Side-chain swaps in a minibinder against molybdopterin synthase

This site posed a problem of mixed chemistry: a binder had to cover exposed tryptophan, tyrosine and methionine side chains while accommodating the lysines and glutamates beside them. The target was the catalytic subunit of molybdopterin synthase from Spirochaetota. Nothing was measured, and every structure and outcome described here came from a prediction model.

Target sequence: MKKIILQNEPIDMAQMLHEVESDSDGAVVSFVGKVRKNSRGKNVLHLEYEAYREMARKELAKAADEAEEKWGISNCLVAHRFGRIEVGEASIIIAVSSPHRHEAFLAAQYLIDTVKKKVPIWKKEYYSDGSSWINDKE

Starting binder, 63 residues: GIMLEKKEGDEVILKPIFDDQKTLKEHAKEAKEVMEEIAKDNDFKIKKIKQIGNDLYFYLKKQ

In the starting model, the binder's first strand made backbone hydrogen bonds to target K116 and I121 and laid side chains against target Y52 and W122. Its helix ran past target M55, E59, K62, K117 and K118. Each variant was made from the best design so far and compared with it.

The first variant combined L4->P and D19->K. Binder L4, in the first strand, had rested on target Y52 and W122, while D19, in a loop, had no steady partner. The predicted outcome was a large loss of affinity. K19 reached target K137 and E138, but P4 lost Y52, and binder I2 lost its backbone bond to target I121. Proline probably disturbed the strand, although the two swaps were not separated.

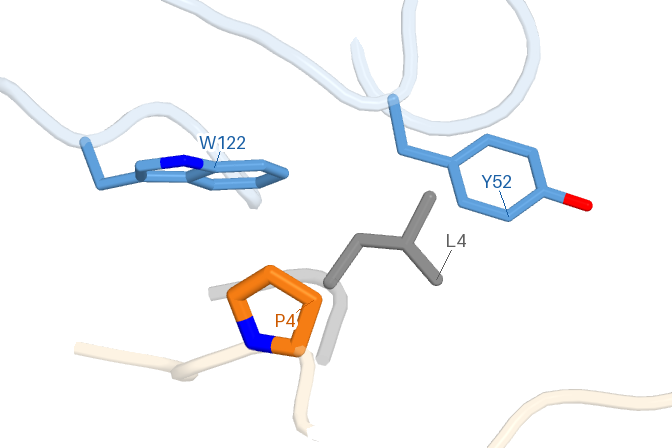
L4->P beside target Y52 and W122, with the old side chain gray, the new one orange and target residues blue. Dashes in these pictures mark polar contacts in a single prediction; a bond that most other predictions lack is treated as absent in the text.

G1->M changed the tip of the first strand, where glycine had offered only a backbone hydrogen bond to target K116. This sequence was predicted to bind more tightly, and the swap was carried forward. M1 kept that bond and settled against target W122, K123 and W133, while binder D19 gained a salt bridge to target R40. The flexible, nonpolar side chain likely covered aromatic surface that glycine had left bare.

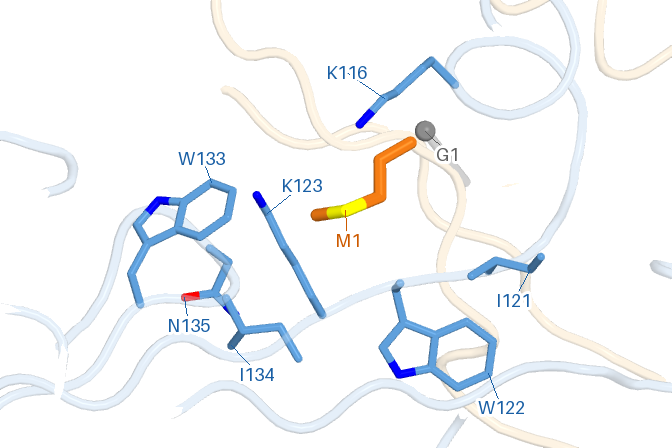
G1->M among target residues including K116, W122, K123 and W133.

H27->K replaced a helix residue with no lasting target contact. The binder was modelled as looser than the best design so far. K27 found no partner either, while binder M1 lost target K123 and binder I17 lost target W133 and I134. Any effect appeared to be indirect.

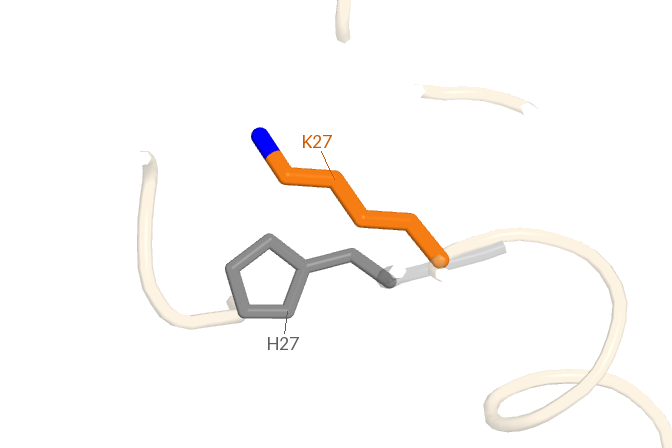
H27->K, with no target residue near enough to be drawn.

I17->V was paired with E30->Y. Binder I17, in the second strand, had touched target W133 and I134, and E30, in the helix, had formed a salt bridge with target K117. The prediction was a loss of affinity. V17 had no steady contact, and Y30 lay against K117 without a charge to pair with it. Either loss could have been responsible.

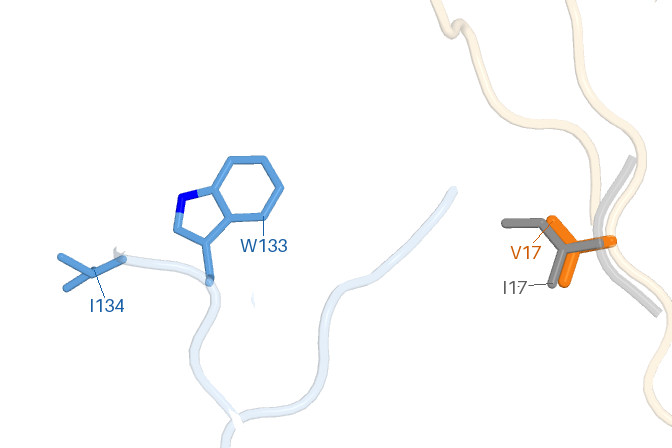
I17->V beside target W133 and I134.

M3->L altered a first-strand residue that had lain on target W122 and I134. The sequence containing it was predicted to bind more loosely. L3 kept W122 but exchanged I134 for target D136, and binder M1 slipped off target K123 and W133. Branched leucine may have fitted this surface less readily than methionine.

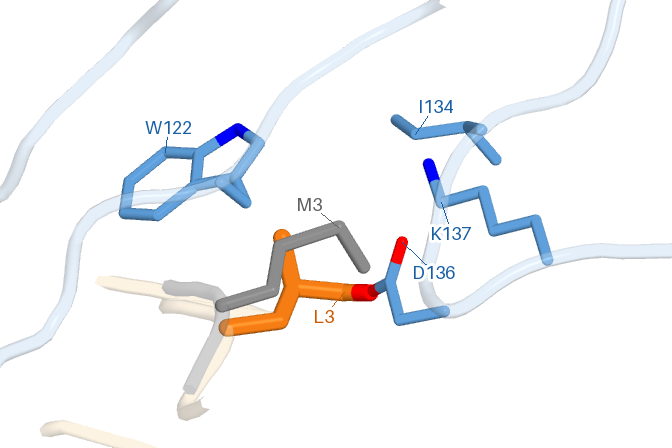
M3->L with target W122, I134, D136 and K137.

L4->I moved the branch point of the binder side chain touching target Y52 and W122. The model rated this binder far looser than the best design so far. I4 touched the same residues, so the contacts did not explain the drop. Branching next to the backbone may have spoiled the finer fit.

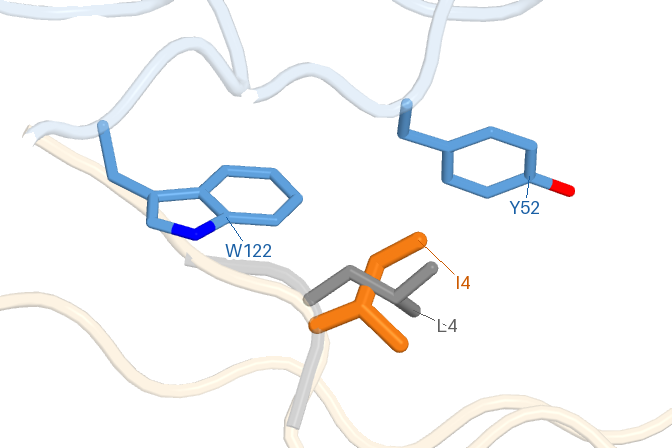
L4->I beside target Y52 and W122.

Another variant joined I17->V to F44->M. Binder I17 had contacted target W133 and I134, and F44, in the third strand, had sat against target M55. Affinity was predicted to fall. The binder shifted, V17 lost its contacts, M44 only grazed target Y52 and M55, and binder M1 left both target tryptophans. Thinner nonpolar packing was a plausible cause, though neither swap could be singled out.

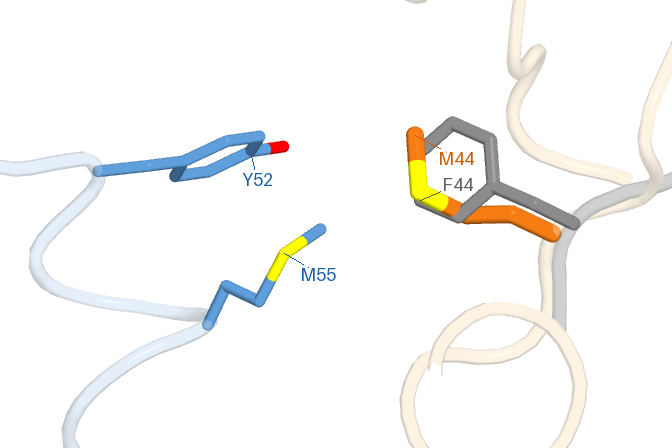
F44->M beside target Y52 and M55.

K7->Y, V12->M and E37->Y came together. Binder strand residues K7 and V12 had touched target Y52, while E37, in the helix, had formed salt bridges with target K62 and K118. This sequence was predicted to bind far more loosely. It could not be placed reliably on the target, so no new contacts could be read. Both the added bulk and the removal of an acid between lysines may have contributed.

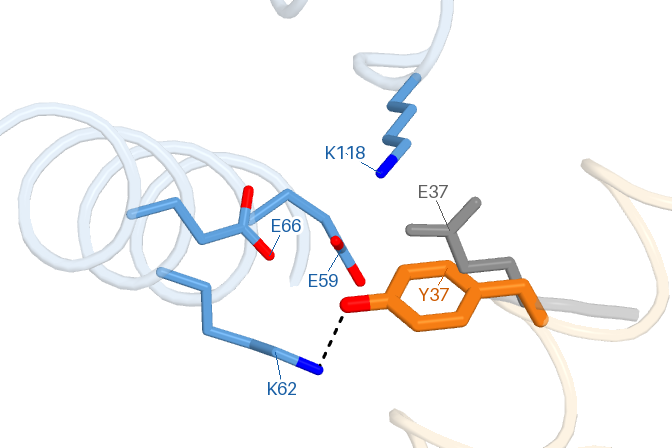
E37->Y with target E59, K62, E66 and K118.

I17->V was also tried with E30->M, changing the binder residues that had held target W133 and I134 and paired with target K117, respectively. The computed result was a looser binder than the best design so far. V17 touched target N135 instead, and M30 had no steady partner. The variant seemed to surrender packing and a salt bridge for little return.

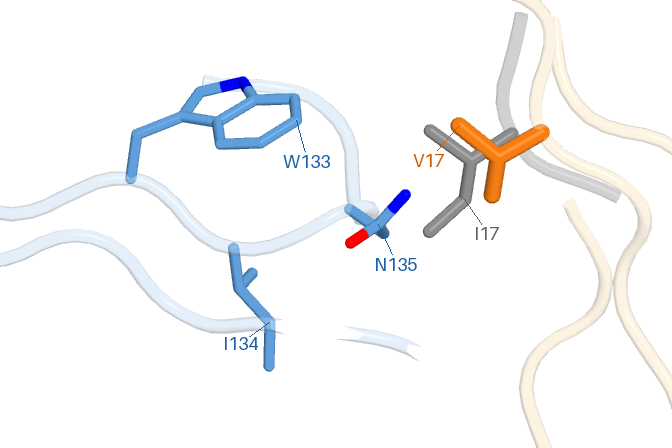
I17->V with target W133, I134 and N135.

M3->N, K7->F and L14->V changed the first two strands. Binder M3 had covered target W122 and I134, K7 had met target Y52, and L14 had met target M55. A large loss of affinity was predicted. In an altered pose, N3 hydrogen-bonded to target N135, F7 stayed on Y52 and V14 moved to target P120, while binder M1 came off the tryptophans. Losing nonpolar cover probably hurt, but the blame could not be divided.

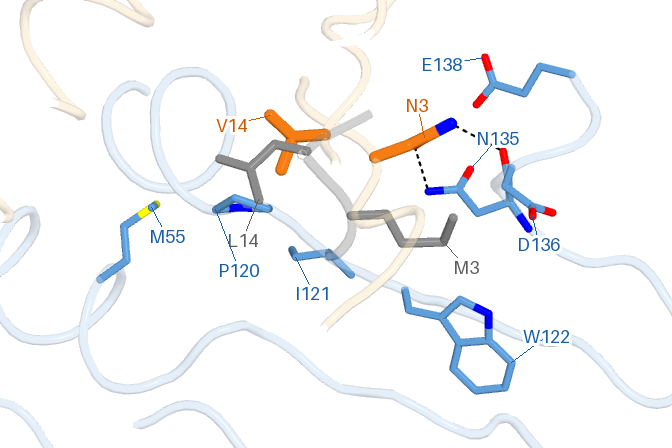
M3->N and L14->V among target residues including M55, P120, W122 and N135.

I38->K, D41->Y and N42->V all fell in the helix. Binder I38 had lain against target M55 and K118, D41 had paired with target K62, and N42 had touched M55 while hydrogen-bonding to target E59. The sequence was expected to bind much more loosely. No dependable pose emerged. The swaps put a positive charge near K118 and removed both an acid and an amide, any of which might have mattered.

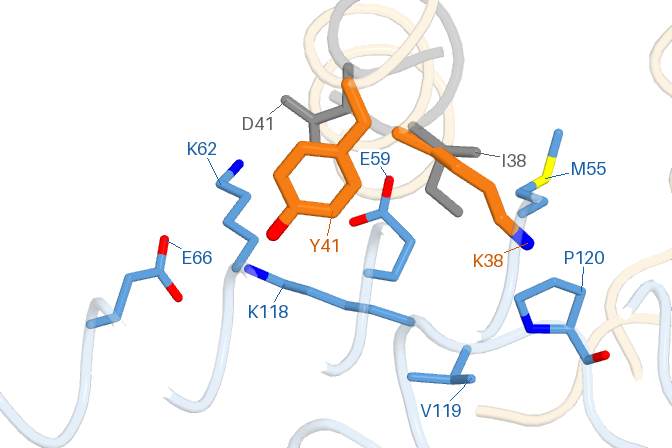
D41->Y and I38->K laid onto the earlier design's pose, near target M55, E59, K62 and K118.

N42->K alone replaced the binder amide that had touched target M55 and bonded to target E59. The binder was modelled as far looser than the best design so far, and its placement was again uncertain. Lysine might seem a natural partner for E59, but target K58 lay nearby, and a long, charged side chain probably could not reproduce asparagine's compact fit.

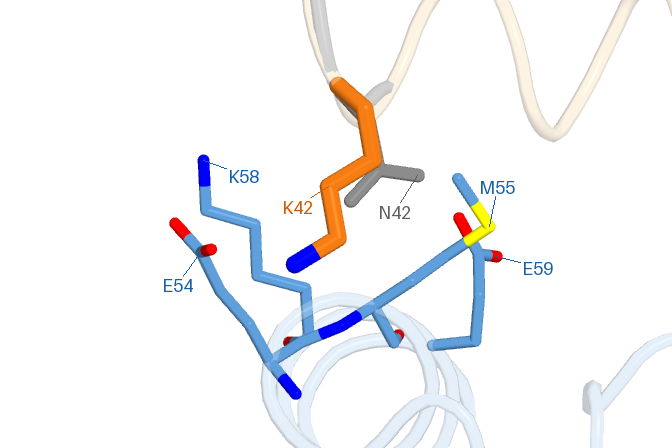
N42->K laid onto the earlier design's pose, near target E54, M55, K58 and E59.

P16->R was combined with I17->V and E30->Y. Binder P16, in the second strand, had no steady contact, I17 had touched target W133 and I134, and E30 had paired with target K117. The predicted outcome was a gain of affinity, and all three swaps were kept. R16 and V17 only brushed target N135, as Y30 did target K117 and K118. Binder M1 gave up target K116 and K123 for I134 and a backbone bond to N135, and binder M3 gained W133. Because the other two swaps had lost as a pair, P16->R made the difference in this setting, perhaps because removing proline let the strands resettle.

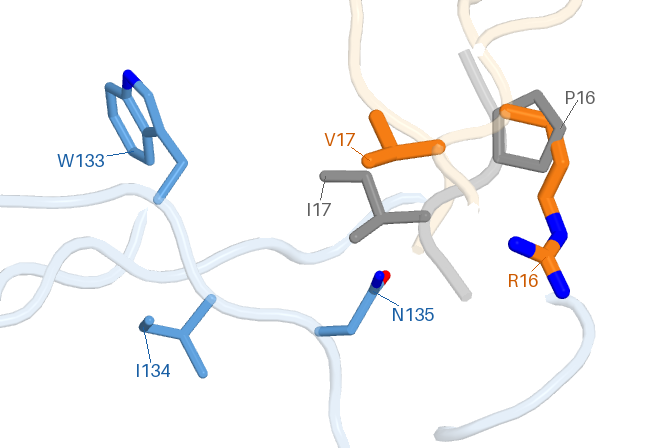
I17->V and P16->R with target W133, I134 and N135.

H27->K and F44->M were then made together. Binder H27 had lacked a partner, and F44 had rested on target M55. This sequence was predicted to bind more tightly and became the best design so far. K27 formed a salt bridge with target E138, M44 kept M55, and binder E37 and D41 gained salt bridges to target K117 and K118, respectively. Better charge pairing was a likely reason, though neither swap was isolated here. Both had appeared in losing variants, suggesting that their value depended on the surrounding sequence.

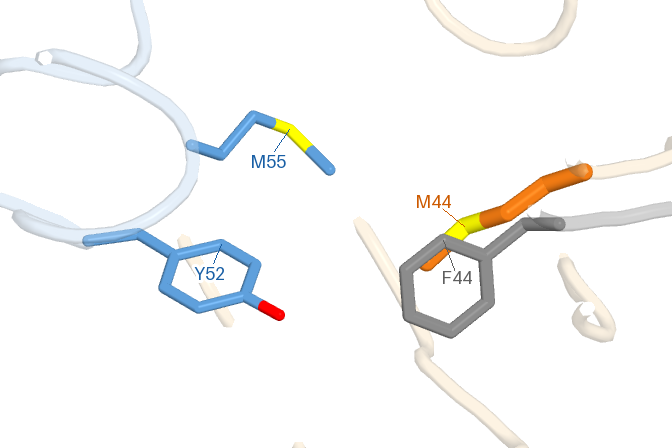
F44->M with target Y52 and M55.

D41->Q neutralized a helix residue that had bridged target K62 and K118 while sitting close to the like charge of target E59. The prediction was a far looser binder than the best design so far. Q41 merely touched K62. Binder R16 gained a salt bridge to target E138, but binder V34 and E37 lost contacts with target K117, and binder I38 lost K118. Attraction to the lysines apparently outweighed repulsion from E59.

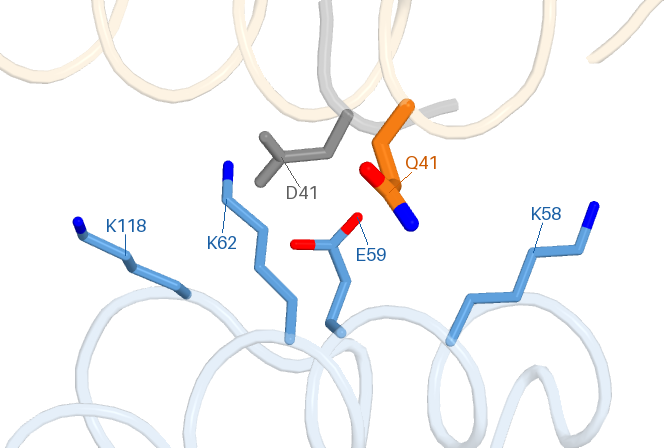
D41->Q with target K58, E59, K62 and K118.

V12->L accompanied D41->E. Binder V12 had only skimmed target Y52, while D41 had paired with target K62 and K118. A loss of affinity was predicted. L12 met Y52 more fully, but binder L14 lost it. E41 kept only the K118 salt bridge and lay near both target E59 and E66. The longer acid may have misplaced its charge, although V12->L could have shared the blame.

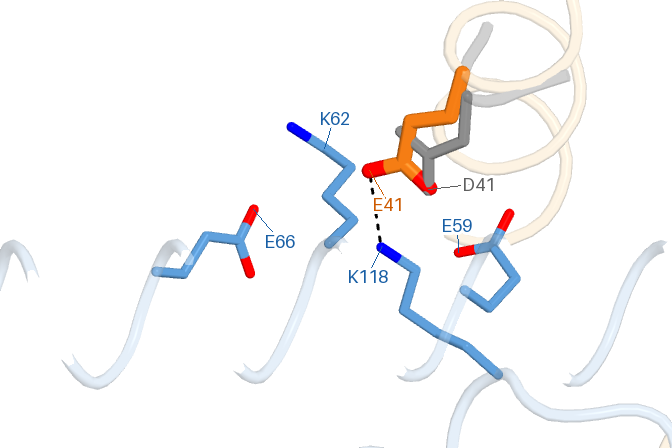
D41->E with target E59, K62, E66 and K118.

K7->I replaced a first-strand lysine that had leaned on target Y52 and paired with target E54. The sequence was predicted to bind about as tightly as before, and the swap was not kept. I7 retained Y52 without the salt bridge, suggesting that this charge pair added little or that nonpolar packing made up for it.

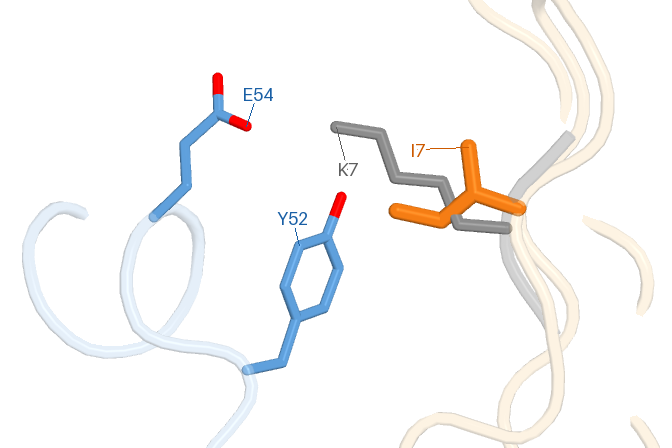
K7->I beside target Y52 and E54.

The best design overall carried G1->M, P16->R, I17->V, H27->K, E30->Y and F44->M. It had a confidently modelled interface and was predicted to bind far better than the starting design.

Final binder: MIMLEKKEGDEVILKRVFDDQKTLKEKAKYAKEVMEEIAKDNDMKIKKIKQIGNDLYFYLKKQ

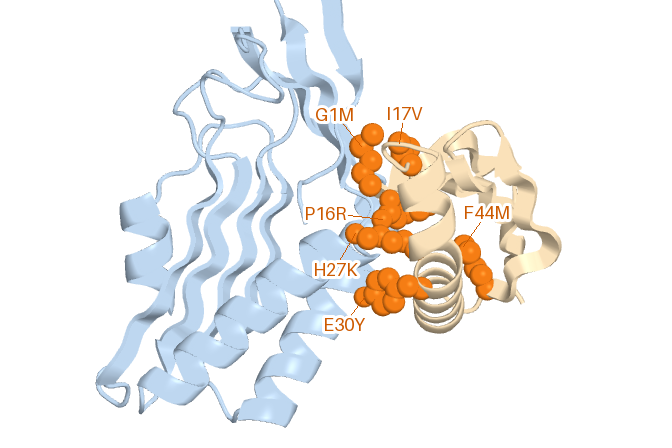
The final complex, with the target pale blue, the binder pale orange and side chains that differ from the start as orange spheres.

Overall, the predictions favored a nonpolar first strand over target Y52, W122 and W133, with methionine at binder positions 1 and 3 and leucine at 4. Position 7 accepted lysine or isoleucine. Around target M55 they favored keeping binder L14, I38 and the small amide N42, with phenylalanine or methionine at 44 depending on context. The target's lysines were best met by acids at binder 37 and 41, with the clearest evidence for aspartate at 41. Arginine at 16 helped alongside V17 and Y30, and lysine at 27 belonged to an improved design only when it reached target E138.

The changes to avoid, on these predictions, were proline or isoleucine at binder position 4, leucine at 3, glutamine at 41, lysine at 42, and combinations that put aromatic bulk in place of the acids at 37 or 41.